# Side-chain preferences of a nanobody against a *Curtobacterium* septum formation family protein

The target was a septum formation family protein from *Curtobacterium*.

Target sequence: MGYNIQAPAQPLQFATTQAAPGEHAWNELAGGECLSPYTDAWAQTYTVVACSTAHAAQLTARIQVEAGAWPGPEDLAAQASQVCQTSQAIDTSAAASYGDVQVQGSYAPDQETWDRGNTFISCFATRSSGQPLTGSLAPDGD

Starting nanobody, numbered sequentially along the chain: EVQLVESGGGLVQAGGSLRLSCVASGIDVEKYWLAWYRQPPGNERDWVATIDPDGTYYADSVKGRFTVSRDNAKNTLYLQMNSLEPEDTATYYCWDSWYNIWGQGTLVTVSS

Predicted starting complex, target first:
């Protein structure tokens, strides 16, 4: 489990619309962005690419955690594993056609990150084989 | 610690049936994205079937013959294989998407 090692003096700002192609900080991704390259769900930065092109991963959803006190890392890990593997977070029928889509999740690893505004679970899809994805695995946004 | 253990493989004649089991520990099969893969002798590992909280999905080569299911009380994933053909001969693996954990595999041999 990685840490967000950036500790800004002010609350983090979280995107509300998908980032344009290019390099972005993790908090600048709103959900739906396709990523290449991709290391894991805990990176400090991601490179956004068009989902119509071959890509290594996708931030399929960013899911608001219930308001309140920081649940702690064990609770958040359980919530992530439960929500990120459902149709709330990923187009499961599209993902199944690949056979090897691996779902990953990240969240606020500590009280400080939670207090600065990371009250989300971020759900990612990648392929365990390392082969590319094409198109979107984000849940139907209608 | 997450572990997956397959069993139920064996020798069966073409046209026969076999049920494989994958016993999980460290995860609840009800809530996790789980899949069956198979590796025919001398070939690459191929996807067979997936079960996730929302549904089941099958490779075209096994549709109508294989059924994936689970028993939450026993924390076990099943693969029911009917109308078996010699080309179904393979080592069958259970896989967990979230942790990327594989079982040790169970061998199925379908004789003509």
């Amino acid at each position: 489990m990685g840490y967000n090692i950036q500790a800004p003096a002010q609350p983090l700002q979280f995107a509300t619309t998908q980032a344009a192609p290019g390099e972005h900080a993790w908090n600048e991704l709103a959900g739906g962005e396709c990523l290449s390259p991709y290391t894991d769900a805990w990176a400090q930065t991601y490179t956004v690419v068009a989902c119509s092109t071959a890509h290594a991963a996708q931030l399929t959803a960013r899911i608001q955690v219930e308001a309140g006190a920081w649940p702690g890392p064990e609770d958040l890990a359980a919530q992530a594993s439960q929500v990120c593997q459902t149709s709330q977070a990923i187009d499961t029928s599209a993902a199944a056609s690949y056979g090897d889509v691996q779902v990953q999740g990240s969240y606020a690893p500590d009280q400080e990150t939670w207090d600065r505004g990371n009250t989300f679970i971020s759900c990612f899809a990648t392929r365990s084989s390392g082969q590319p994805l094409t198109g979107s695995l984000a849940p139907d946004g209608d | 610690e997450v572990q997956l253990v397959e069993s139920g493989g064996g020798l069966v004649q073409a046209g026969g049936s076999l049920r494989l089991s994958c016993v999980a520990s460290g995860i609840d099969v009800e809530k996790y994205w789980l899949a069956w893969y198979r590796q025919p002798p001398g070939n690459e590992r191929d996807w067979v079937a997936t079960i996730d909280p929302d549904g089941t999905y099958y490779a075209d080569s096994v549709k109508g013959r294989f059924t994936v299911s689970r028993d939450n009380a026993k924390n076990t994933l099943y693969l029911q294989m009917n109308s078996l053909e010699p080309e179904d001969t393979a080592t069958y693996y259970c896989w967990d998407s979230w942790y990327n954990i594989w079982g040790q595999g169970t061998l199925v041999t379908v004789s003509s």

None of these binders was made or assayed, and all structures and binding effects were computed predictions.

## CDR1, CDR2 and the target helix at Gln82

The first mutant carried Lys31Arg + Asp52Ser + Pro53Ile. In the starting nanobody, the initial reference, these positions lay against target Gln82, Thr92 and Thr86, respectively. The modelled complex appeared more stable, and the mutant became the reference. Arg31 formed a hydrogen bond to target Gln82, whereas Ser52 and Ile53 only grazed the surface. The guanidinium group may have helped as a donor to the amide, although no substitution was isolated.

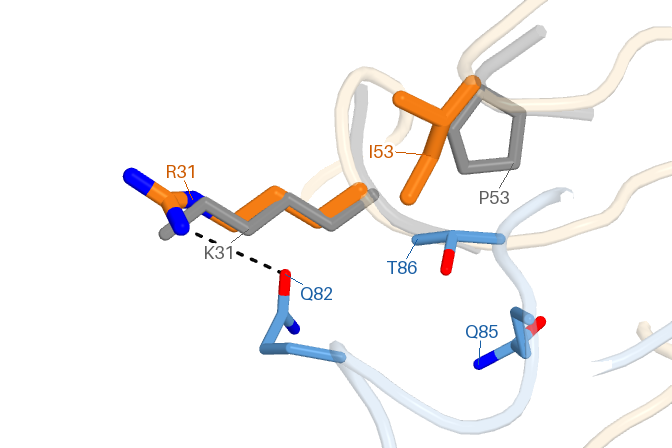
Lys31Arg + Pro53Ile beside target Gln82, Gln85 and Thr86, with old side chains gray, new ones orange and target residues blue. Only one of the repeated predictions is pictured each time, with dashes for its possible hydrogen bonds; the text follows the consensus of the predictions, so the two can differ.

Arg31Asn + Ser97Arg replaced that arginine and a CDR3 serine that hydrogen-bonded to the backbone of target Val101 and Val103. The pair was predicted to leave the nanobody binding far less tightly, and was not kept. No reliable pose emerged, so contacts could not explain the loss.

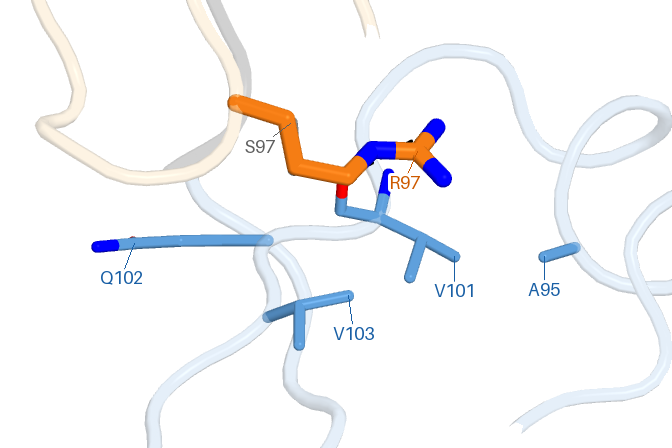
Ser97Arg beside target Ala95, Val101, Gln102 and Val103.

In Tyr32Thr + Tyr57Thr + Trp95Arg, the outgoing tyrosines had hydrogen-bonded to target Ser81 and Thr92, respectively, and the tryptophan had rested on target Asp100. Predicted affinity came out behind that of the reference, which stood. Thr32 merely brushed target Gln85, Thr57 touched only target Ser93, and Arg95 retained the Asp100 contact while bonding to the backbone of target Val101. The short threonines probably could not span the gaps that the tyrosines had bridged.

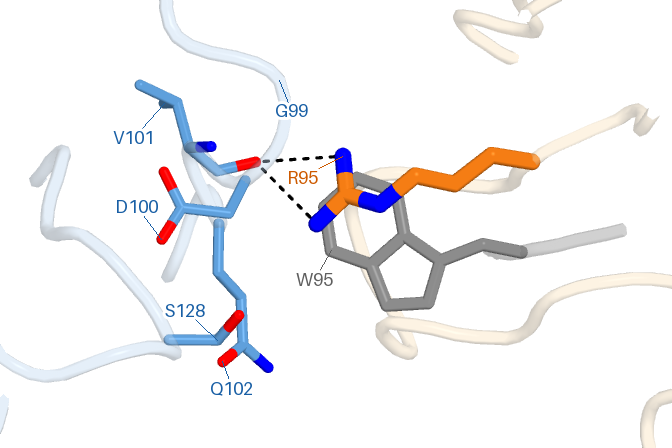
Trp95Arg beside target Gly99 to Gln102 and Ser128.

Arg31Thr + Tyr32Glu + Asn100Met altered the hydrogen-bond partners of target Gln82 and Ser81, together with an asparagine lying against target Gln102. The computed complex appeared much less stable, and the reference was retained. Loss of the CDR1 bonds was a possible cause, but there was no dependable structure in which to check it.

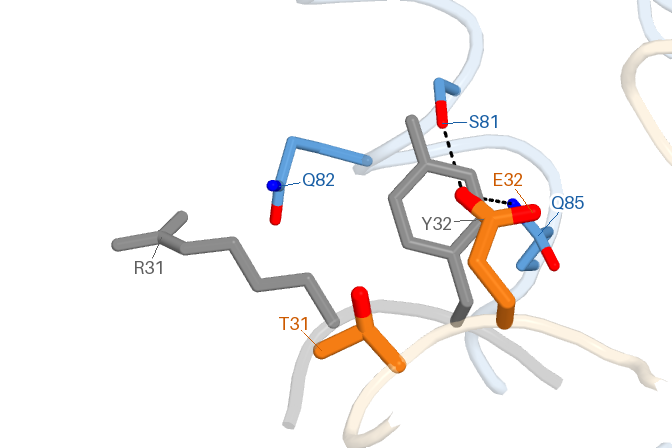
Arg31Thr + Tyr32Glu beside target Ser81, Gln82 and Gln85.

Arg31Tyr + Tyr32His + Ser52Asn replaced the same two CDR1 residues and the serine that skimmed target Thr92. Tighter binding was predicted, making this the new reference. Tyr31 leaned on target Gln82 and His32 on target Gln85, whose backbone bonded to Asn52, while Ile53 settled against target Thr86. The earlier CDR1 bonds thus seemed dispensable, perhaps because rings could cover the glutamines while the longer asparagine supplied a bond elsewhere.

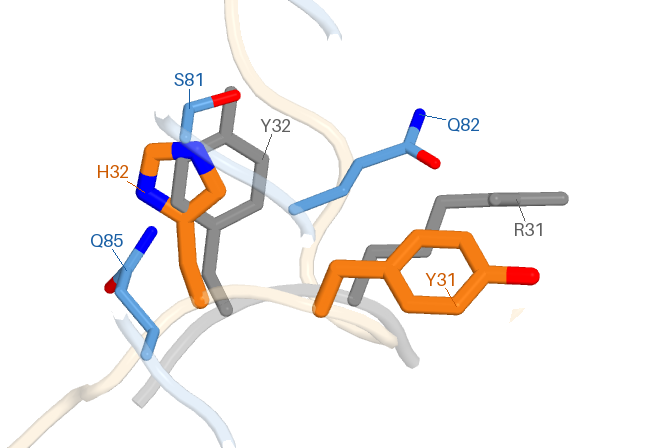
Arg31Tyr + Tyr32His beside target Ser81, Gln82 and Gln85.

## CDR3 at the target strand and CDR2 at the Thr92 helix

Ile53Val + Ser97Phe + Asn100Arg changed the residues that respectively touched target Thr86, bonded to the strand backbone at Val101 and Val103, and met Gln102. Computed affinity fell far behind, and the reference stayed. Phe97 lay on target Gln102 without the serine's bonds, and Arg100 spanned target Gln102 and Gln104. Val53 made only marginal contact, and binder Trp95 left target Asp100. In this background, the new packing apparently did not repay the losses.

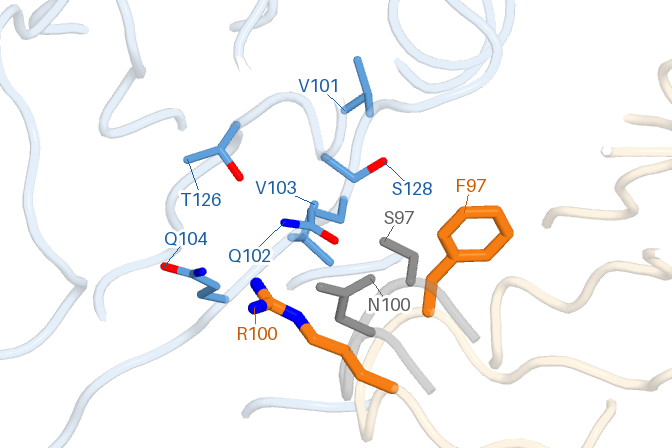
Ser97Phe + Asn100Arg beside target Val101 to Gln104, Thr126 and Ser128.

Gly55Asn + Tyr57Asn replaced a glycine with no lasting contact and a tyrosine that bonded to target Thr92 and covered Ser93 and Ala96 of the same helix. The complex was modelled as more stable, and both substitutions were carried forward. Asn55 took over the tyrosine's contacts and added a bond to the backbone of target Ser93, while Asn57 bonded to that of target Ala96.

Elsewhere in the binder, Trp47 and Thr50 replaced Tyr37 as partners of the target Gly99 backbone, Asn52 engaged the target Thr92 backbone, and Asp54 released target Ser87. Compact amides, which both donate and accept hydrogen bonds, plausibly suited the accessible main chain of this helix.

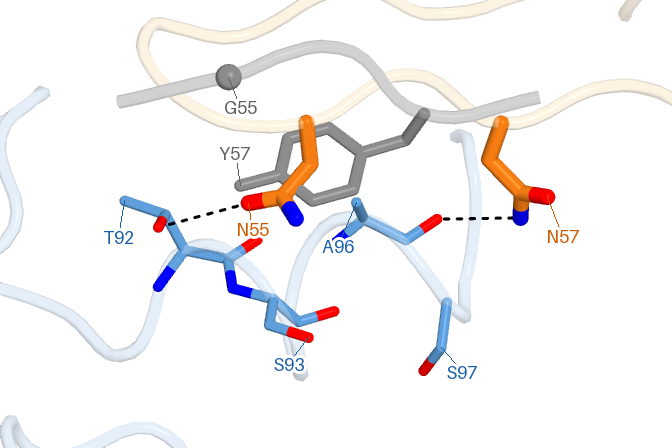
Gly55Asn + Tyr57Asn beside target Thr92, Ser93, Ala96 and Ser97.

Ile53Val + Asn55Gly + Ser97Phe involved the isoleucine on target Thr86, the asparagine on the Thr92 helix and the serine bonded to the strand. The mutant was expected to bind far less tightly and was set aside. It could not be placed with confidence, although glycine necessarily lacked the amide of Asn55.

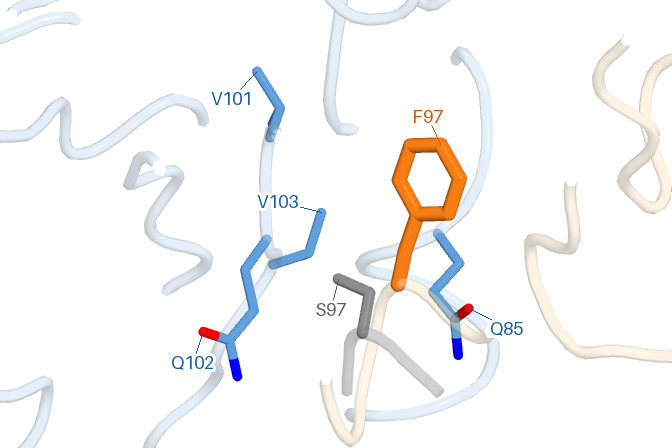
Ser97Phe beside target Gln85 and Val101 to Val103.

Before Asn52Ser + Trp98Phe + Asn100Lys, Asn52 bonded to the target Thr92 backbone and Asn100 scarcely reached target Gln102. Trp98 lay between the target's Ala80 to Gln85 helix and its strand at Val103 to Gly105. The mutant's predicted affinity came out far lower, leaving the reference unchanged. Phe98 missed target Cys84 and Gly105, Ser52 had no persistent partner, and Lys100 only grazed target Gln104. The bonds from Trp47 and Thr50 to target Gly99 also disappeared. The smaller side chains may have underfilled both the Trp98 site and the CDR2 contact.

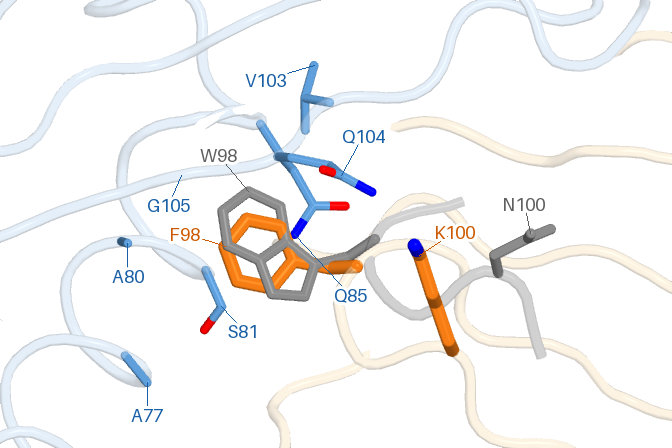
Trp98Phe + Asn100Lys beside target Ala80, Ser81, Gln85 and Val103 to Gly105.

Glu30Ser + Ser97Phe + Asn100Arg replaced a glutamate without a regular partner, the strand-bonded serine and the asparagine near target Gln102. The predicted complex appeared more stable, and it became the reference. Phe97 covered target Asp100 and Gln102, Arg100 lay along target Gln102 and Gln104, and Ser30 remained unengaged. Broader packing may have outweighed the serine's bonds and some neighbouring contacts that were lost.

The same CDR3 pair had fared badly alongside Ile53Val, before Asn55 and Asn57 were present. Its value may therefore have depended on CDR2, although an effect of removing the Glu30 charge could not be excluded.

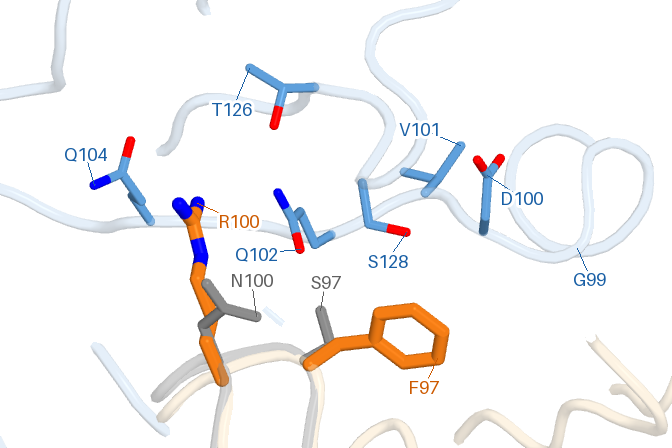
Ser97Phe + Asn100Arg beside target Gly99 to Gln104, Thr126 and Ser128.

## The Trp98 site and the surrounding loops

Tyr31Asn + Asn57Asp + Trp98Phe altered the ring on target Ser81 and Gln82, the amide bonded to the backbone of target Ala96 and Ser97, and the tryptophan between helix and strand. Much weaker binding was predicted, and the reference was kept. With no trustworthy pose the cause remained open, although aspartate cannot ordinarily donate a side-chain hydrogen bond as asparagine does.

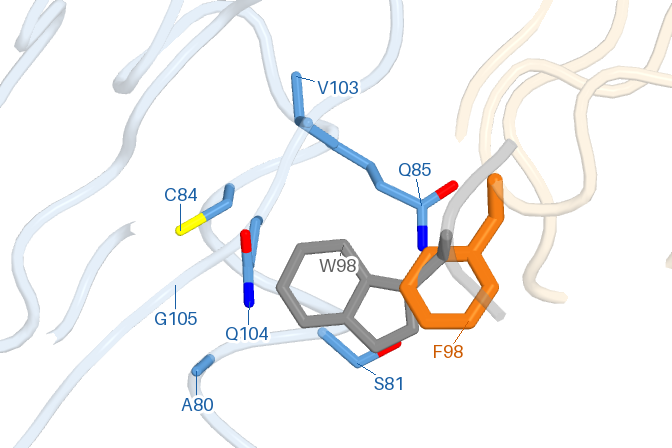
Trp98Phe beside target Ala80, Ser81, Cys84, Gln85 and Val103 to Gly105.

His32Gln + Phe97Asn + Arg100Gln replaced a histidine now bonded to target Ser81 and the two residues covering target Asp100, Gln102 and Gln104. Computed affinity came out far behind, and the mutant was dropped. Yet Gln32 bonded to target Ser81 and Gln85, and Asn97 recovered the bonds to the strand backbone. Gln100, however, hardly reached target Gln102, and Asn55 lost its bond to target Ser93. The added polar bonds apparently could not replace packing by larger side chains, perhaps because burying polar groups costs them their bonds to water.

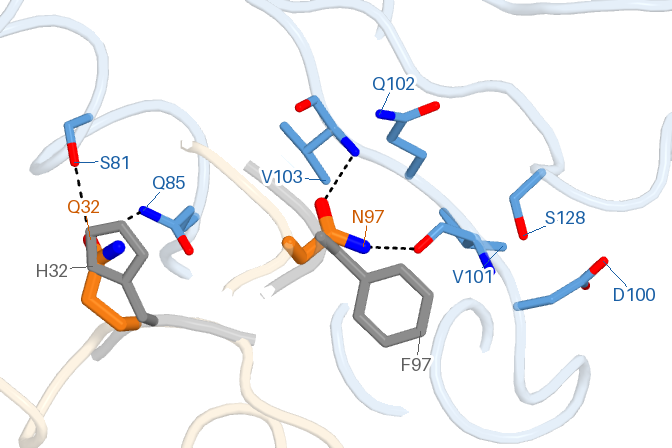
His32Gln + Phe97Asn beside target Ser81, Gln85 and Asp100 to Val103.

Asn52His + Ile53Pro changed the partners of the target Thr92 backbone and target Thr86. The modelled complex appeared far less stable, and neither substitution was retained. His52 rested on target Ala95 and Ala96 without the hydrogen bond, and Pro53 just brushed target Gln85. Asn55 lost its bond to target Ser93 and its contact with Ala96, suggesting that the bulkier ring, the rigid proline or both had disturbed CDR2.

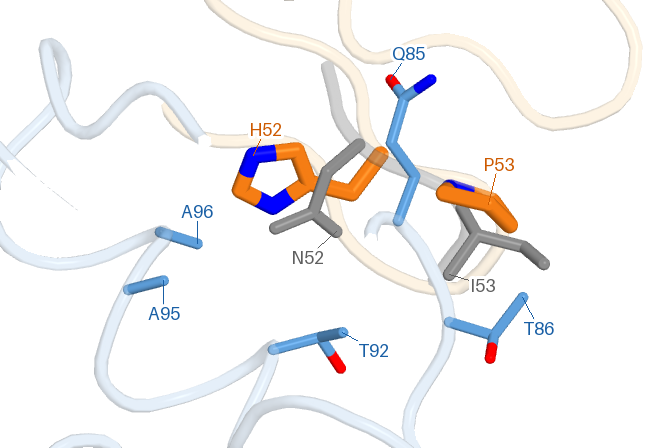
Asn52His + Ile53Pro beside target Gln85, Thr86, Thr92, Ala95 and Ala96.

Tyr31Ser + Asn55Gln + Trp98Leu replaced the ring on target Ser81 and Gln82, the amide on target Thr92 and Ser93, and the indole bridging helix and strand. The nanobody was predicted to bind much less tightly, and the reference stood. No binding arrangement was reliable, so the loss of two aromatic surfaces was only a possible explanation.

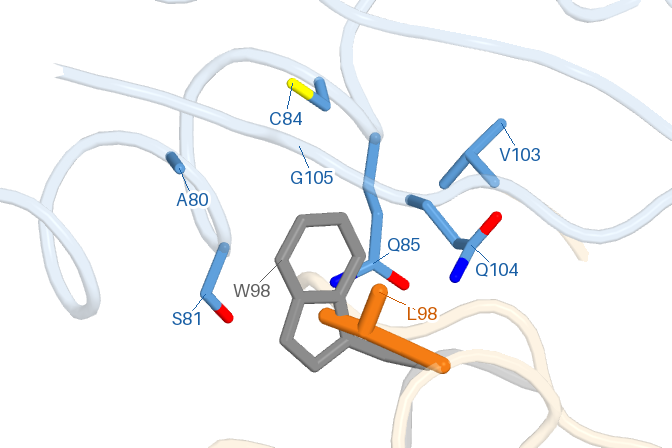
Trp98Leu, superimposed on the reference pose, beside target Ala80, Ser81, Cys84, Gln85 and Val103 to Gly105.

Tyr31Gly + Asn52His replaced the same tyrosine and the asparagine bonded to the target Thr92 backbone. Predicted affinity trailed far behind, and the mutant was not adopted. Its pose was too uncertain to interpret, though both mutants containing His52 had fared poorly.

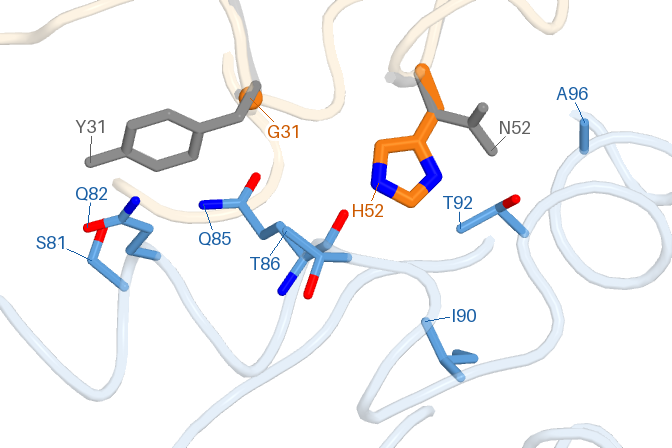
Tyr31Gly + Asn52His, superimposed on the reference pose, beside target Ser81, Gln82, Gln85, Thr92 and Ala96.

## The whole interface

The best design differed from the start by Glu30Ser + Lys31Tyr + Tyr32His + Asp52Asn + Pro53Ile + Gly55Asn + Tyr57Asn + Ser97Phe + Asn100Arg. Its predicted binding was far stronger, and its interface was modelled with confidence.

Final sequence: EVQLVESGGGLVQAGGSLRLSCVASGIDVSYHWLAWYRQPPGNERDWVATINIDNTNYADSVKGRFTVSRDNAKNTLYLQMNSLEPEDTATYYCWDFWYRIWGQGTLVTVSS

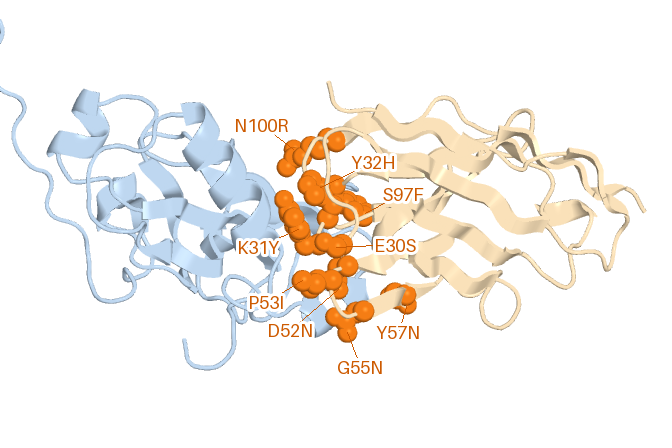
The final complex, with the target pale blue, the binder pale orange and side chains that differ from the start as orange spheres.

The predictions favored a binder built around two tryptophans. Trp98 bridged the target's helix and strand, while Trp33, which was never varied, lay against target Gln85, Ile90, Ala95, Val101 and Val103. In CDR2, they favored short amides at 52, 55 and 57 to bond with the backbone of the Thr92 helix, and isoleucine at 53 against target Thr86, with binder Trp47 and Thr50 holding target Gly99. Rings at 31 and 32 suited target Ser81 and Gln82. With that CDR2 in place, phenylalanine at 97 and arginine at 100 suited the target surface from Asp100 to Gln104.

The predictions disfavored mutants with a smaller residue at 98, a small one at 31, histidine at 52, valine or proline at 53, or shorter amides in place of Phe97 and Arg100. Because every mutant combined substitutions, these preferences described combinations rather than isolated effects.